# Designing a minibinder against SACOL0457

The target is the UPF0355 protein SACOL0457 from Staphylococcus aureus.

Target sequence: MADITVVNDTGELYNVINQKKSEGYLESELTIISKSKLHLNDLHDSEISLISTSGTFSDRMTKLLTGEDGEHAVLSRYNLAPDELEKYKQLILDDKMLVVAVRDKSSHQEVHENNSAYEEIDITHFAEASKGPKA

Starting binder sequence: SPPLLSVEEATRRMMEIVKEGARRYKKDPSLNERDLRKEVGRRLKRVLIEGGYSEEDDNFVDLLLFLLKQELRRIRQ

All structures and binding outcomes here are computed predictions, not measurements.

## Trial 1

Problem: How would binding shift if the binder took on T11A and K19D in helix 1 and N59D in helix 3?

Solution: It would probably hardly shift, so the starting design remains the baseline, the best design so far. The substitutions remove a hydroxyl and make the binder more negative. Neither design can be placed reliably on the target, so their contacts cannot be compared.

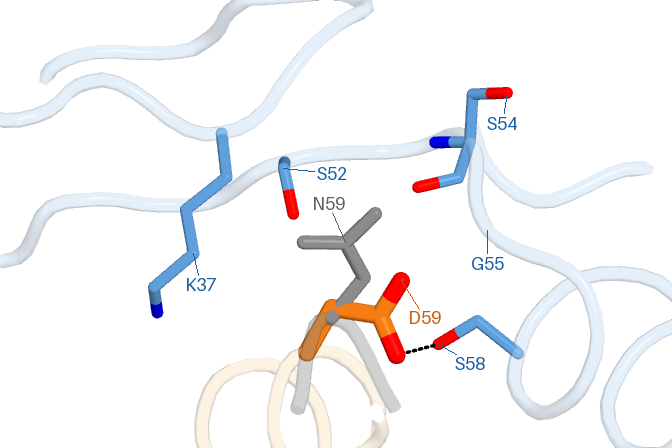
Binder N59D near target K37, S52, S54 and S58, with the old side chain gray, the new one orange and target residues blue. The close-ups each come from a single predicted structure, whose polar contacts are dashed; only those that persist from model to model count as bonds in the text.

## Trial 2

Problem: Can you tell whether V18I, in binder helix 1, damages the interface?

Solution: No, binding likely holds, and the baseline stays. Isoleucine adds one carbon to a similarly branched, nonpolar side chain, and the binder's placement remains uncertain.

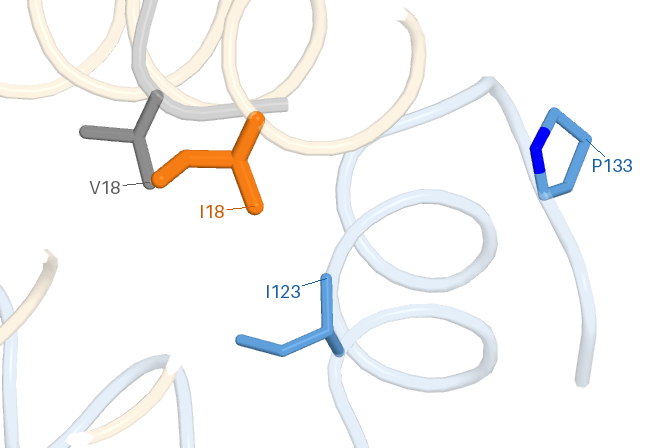
Binder V18I with target I123 and P133.

## Trial 3

Problem: Judge the F66D variant, altered in binder helix 3: does binding drop?

Solution: Yes, it is predicted to drop. A large aromatic ring gives way to a short, charged group. Losing nonpolar surface may be the cost, though there are no dependable contacts to confirm it.

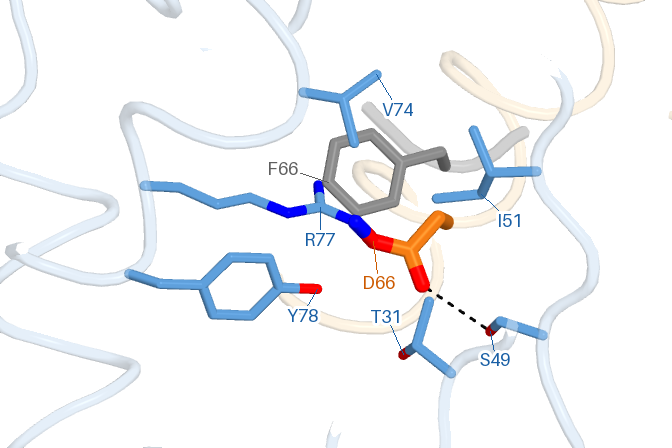
Binder F66D with target T31, I51, V74, R77 and Y78.

## Trial 4

Problem: In short, what is the expected effect of binder substitutions A10V in helix 1, D57I in a loop and R73E in helix 3?

Solution: They are expected to diminish binding. Two positions become more hydrophobic and the third reverses its charge. This trial cannot separate their effects.

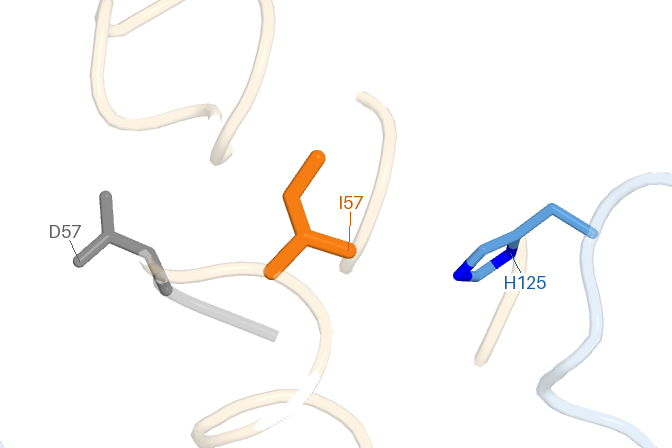
Binder D57I near target H125, with the old binder overlaid on the new pose.

## Trial 5

Problem: How would binding respond if the binder took on R37K in helix 2, Y53I in a loop and L64F in helix 3?

Solution: It would probably stay about the same, and none is kept. Position 37 remains positive, while an aromatic ring is lost at 53 and gained at 64. No clear binding arrangement emerges.

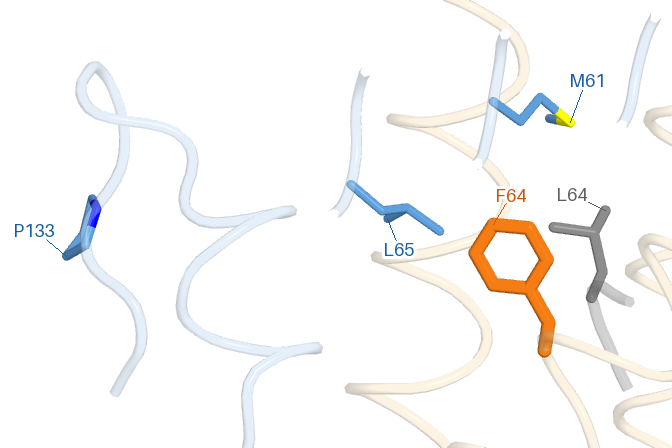
Binder L64F with target M61, L65 and P133.

## Trial 6

Problem: Does F66M, in binder helix 3, damage the interface?

Solution: Yes, binding likely suffers. Methionine is nonpolar, but flexible and without a ring. Since it falls short as aspartate does, the position may need phenylalanine's shape as well as its hydrophobicity.

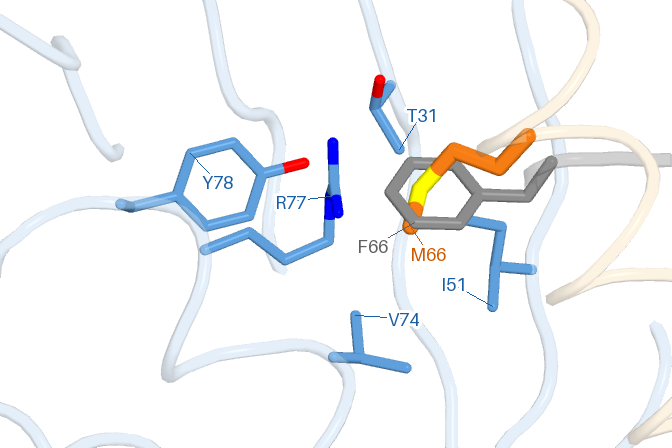
Binder F66M with target T31, I51, V74, R77 and Y78.

## Trial 7

Problem: Judge the binder with T11M and K19W in helix 1 and R73N in helix 3: does binding drop?

Solution: Yes, predicted binding drops. Helix 1 gains bulk, and the binder loses two positive charges. Without a trustworthy model of the complex, no single substitution can be blamed.

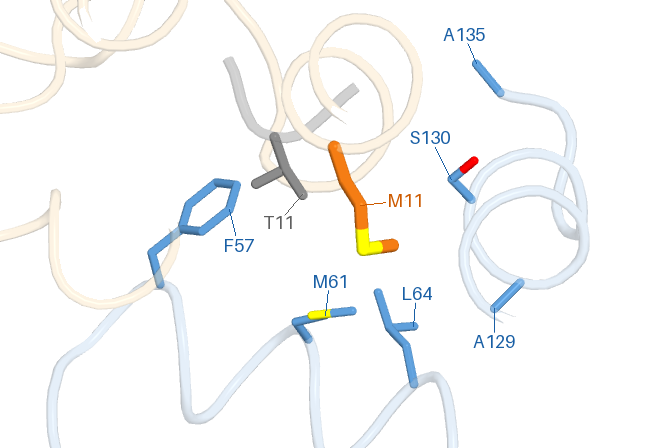
Binder T11M with target residues including F57, M61 and L64.

## Trial 8

Problem: What effect is expected from R74H, in binder helix 3?

Solution: Essentially none is expected, and the baseline is unchanged. A long, positive side chain becomes a mostly neutral ring, suggesting that this charge matters little in the starting design.

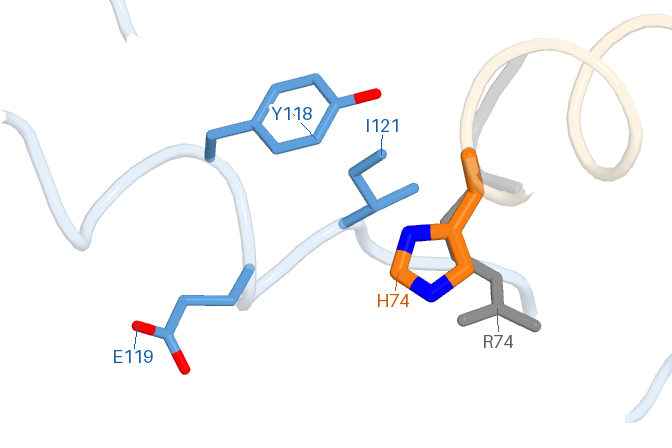
Binder R74H near target Y118, E119 and I121, with the old binder overlaid on the new pose.

## Trial 9

Problem: How would binding shift with E71L in binder helix 3?

Solution: It would likely weaken. Leucine generally suits helices, but cannot form glutamate's salt bridges and is less at home in water. No reliable contacts show whether either difference matters here.

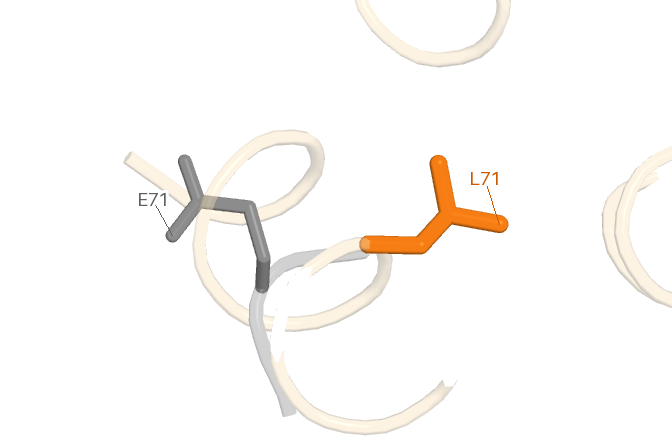
Binder E71L, with the old binder overlaid on the new pose and no target residue close enough to draw.

## Trial 10

Problem: Can you tell whether binder substitutions R37Y in helix 2, F60W in helix 3 and Q77S at the chain's end harm the interface?

Solution: Yes, binding likely suffers. Position 37 trades charge for a ring, the ring at 60 grows, and the last residue shrinks. Added bulk could be unwelcome, but the cause is unresolved.

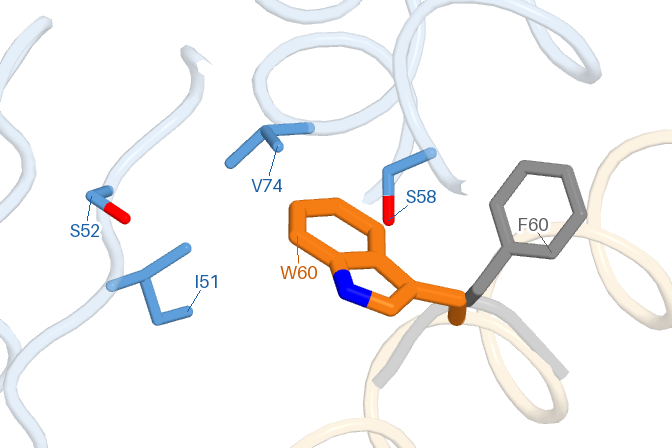
Binder F60W near target I51, S52, S58 and V74, with the old binder overlaid on the new pose.

## Trial 11

Problem: Judge R73S, in binder helix 3: does binding fall?

Solution: Yes, it is predicted to fall. Serine has neither arginine's reach nor its charge. The combinations containing R73E and R73N also lose ground, consistent with a preference for a long, positive side chain, though only this trial isolates the position.

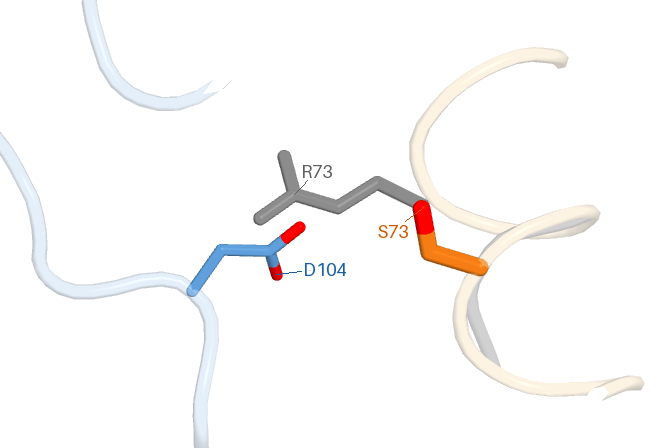
Binder R73S near target D104, with the old binder overlaid on the new pose.

## Trial 12

Problem: Briefly, what should we expect from binder substitutions V18I in helix 1, R34N in helix 2 and Y53F in a loop?

Solution: They are expected to diminish binding. V18I alone makes little difference, so suspicion falls on the shorter, neutral residue at 34, the missing hydroxyl at 53, or the combination.

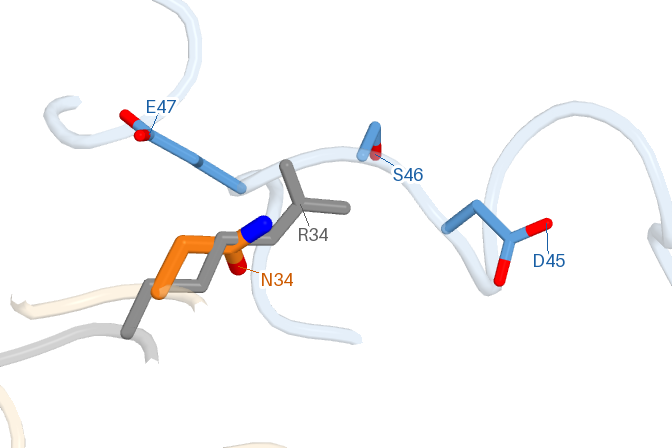
Binder R34N with target D45, S46 and E47.

## Trial 13

Problem: How would binding change if binder helix 3 took on L63M?

Solution: It would likely weaken. Both residues are nonpolar and similar in size, so leucine's branched, less flexible shape may matter. The binder's position is too uncertain to check this.

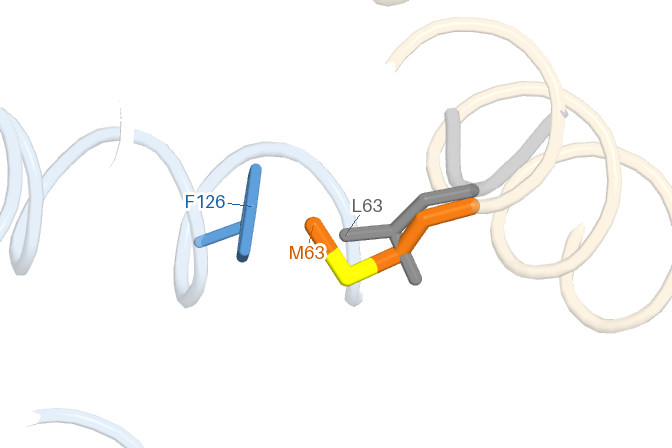
Binder L63M near target F126, with the old binder overlaid on the new pose.

## Trial 14

Problem: Does R34V, in binder helix 2, damage the interface?

Solution: No, binding likely holds, but valine is not adopted. A small nonpolar residue does about as well as arginine, so the starting design seems not to depend on this charge.

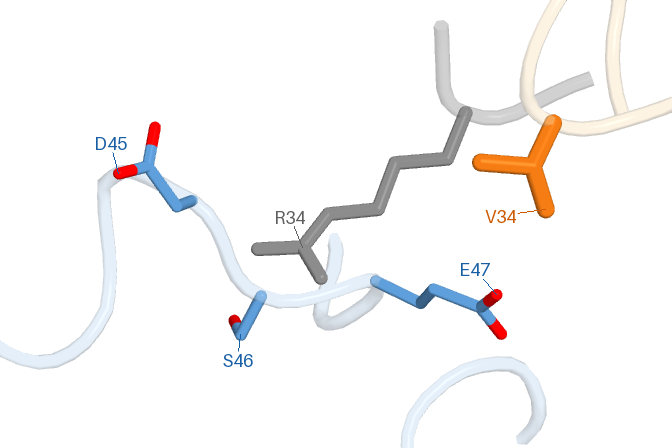
Binder R34V with target D45, S46 and E47.

## Trial 15

Problem: Judge the binder with N32S in a loop and F60S and L67F in helix 3: does binding drop?

Solution: No, predicted binding climbs sharply, and all three substitutions enter the baseline. Where the starting design has no dependable placement, this one settles against the target. Binder S60 sits against target F57, S58 and M61, while binder F67 rests on target A73, R77 and F126. Binder S32 makes no consistent contact.

A small residue at 60 may let the helices approach more closely, which would fit the poorer result of the combination containing F60W. The ring at 67 offers a broad face to the target's phenylalanine and arginine. Both ideas are inferences, since no variant tests these substitutions separately.

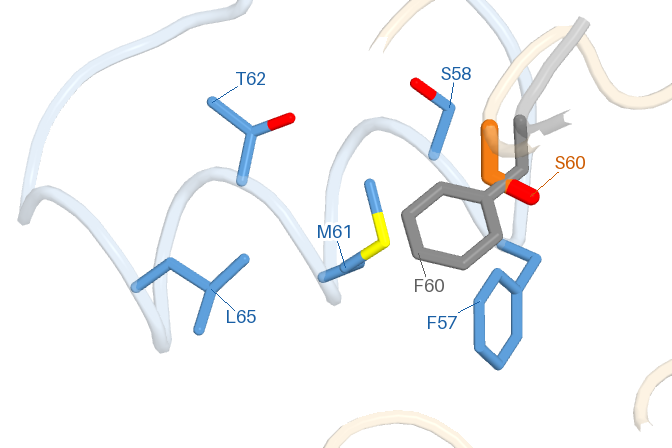
Binder F60S with target F57, S58, M61, T62 and L65.

## Trial 16

Problem: What is the expected effect of binder substitutions E20Y in helix 1, Y53I in a loop and F66L in helix 3?

Solution: They are expected to diminish binding, and are discarded. Binder F66 touches target T31, I51, V74, R77 and Y78, whereas L66 reaches only I51. Binder I53 keeps tyrosine's contact with target F57, and Y20 meets target F126, where E20 has no steady partner.

The binder also shifts. Its M15 and E16 gain contacts with target Y118 and F126 respectively, but its R13 comes near the like-charged target K134. Binder E8 leaves target L64, binder R73 leaves target D104, and binder N59 loses its hydrogen bond to the target S54 backbone. Reduced packing at 66 is a plausible cause, given F66D and F66M, but is not isolated here.

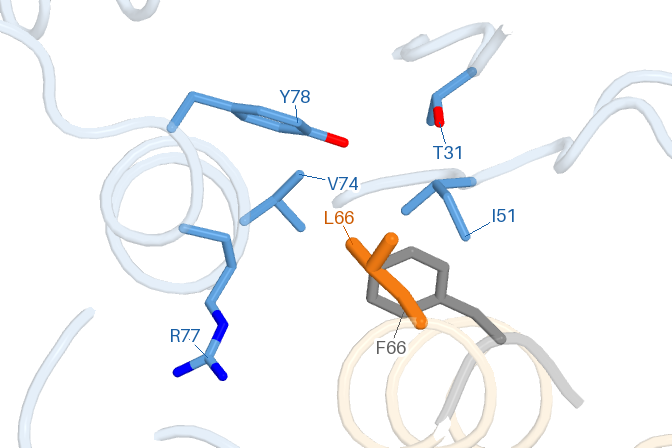
Binder F66L with target T31, I51, V74, R77 and Y78.

## Trial 17

Problem: How would binding shift with N59G, early in binder helix 3?

Solution: It would probably strengthen, and G59 joins the baseline. Binder N59 lies against target S52 and hydrogen-bonds to the S52 and S54 backbones and the S52 and S58 side chains. Glycine replaces this network with a backbone-to-backbone hydrogen bond to target S54.

As the binder shifts, its E55 gains a salt bridge and a backbone hydrogen bond with target K37, and its D58 meets target G55. The salt bridge from binder R37 to target E47 is lost. Removing the side chain may allow a closer fit to the target loop, which the similarly sized aspartate of trial 1 would not offer.

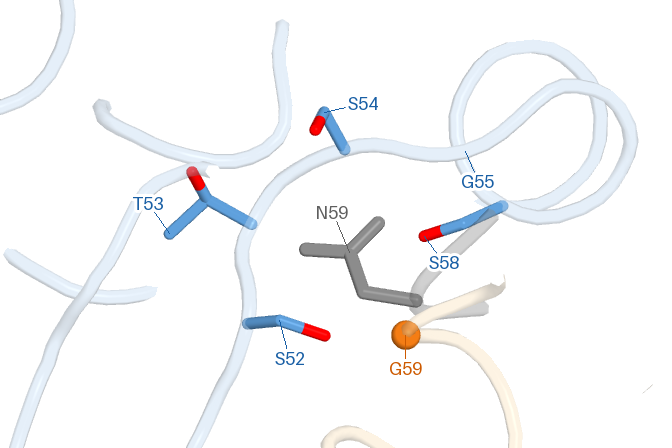
Binder N59G with target S52, T53, S54, G55 and S58.

## Trial 18

Problem: Can you tell whether P29L, in a binder loop, damages the interface?

Solution: No, it likely benefits binding slightly, and L29 is kept. Neither proline nor leucine touches the target consistently, but elsewhere binder E71 gains a contact with target I123. Releasing proline's backbone constraint may let the helices adjust, though local contacts do not explain the gain.

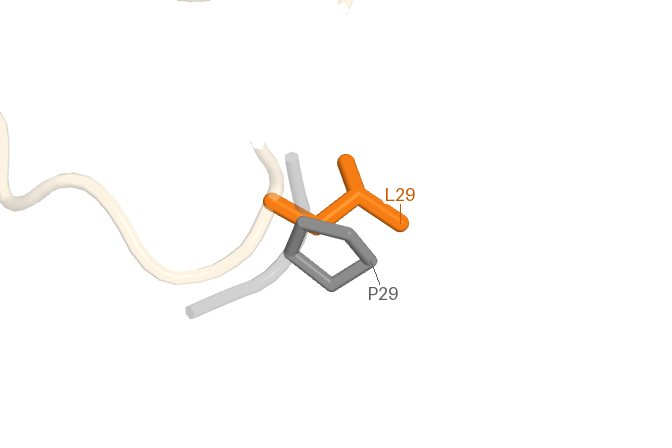
Binder P29L, with no target residue close enough to draw.

## What this target wants from a binder

The best design carries P29L, N32S, N59G, F60S and L67F. It is predicted to bind far better than the starting design, and its interface is modelled with moderate confidence.

Final binder sequence: SPPLLSVEEATRRMMEIVKEGARRYKKDLSLSERDLRKEVGRRLKRVLIEGGYSEEDDGSVDLLLFFLKQELRRIRQ

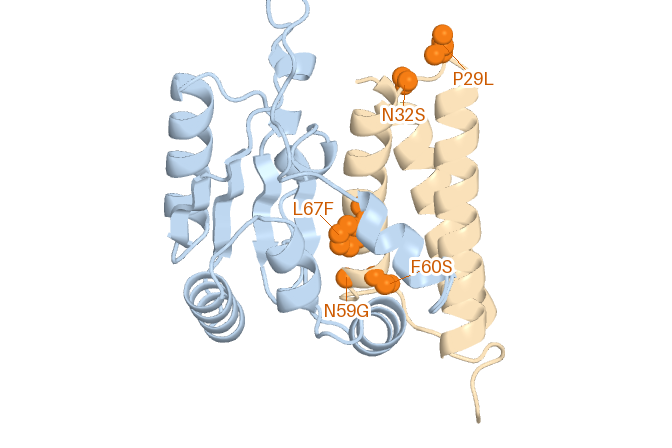
The final complex, with the target pale blue, the binder pale orange and side chains that differ from the start as orange spheres.

The predictions favor largely nonpolar cover for the target helix bearing F57, M61, L64 and L65. Binder V7, A10, M14, L48 and Y53 gather around target F57, while binder T11, M15, L63 and L64 lie further along that helix. At binder position 63, leucine is preferred to methionine.

Beside target S54 to S58, they favor small residues and backbone hydrogen bonds: glycine at binder position 59, probably serine at 60, and D58 bonding to the backbone of target T56, F57 and S58.

Further along binder helix 3, they favor aromatic rings, with F66 against target T31, I51 and R77, and F67 against target R77 and F126. Polar residues complete the interface. Binder R73 forms a salt bridge with target D104, binder K69 hydrogen-bonds to target S28, E47 and S49, and binder R34 to the target D45 backbone.

The predictions argue against removing the ring at binder position 66, giving up arginine at 73 or replacing E71 with leucine, and more tentatively against bulk at 60.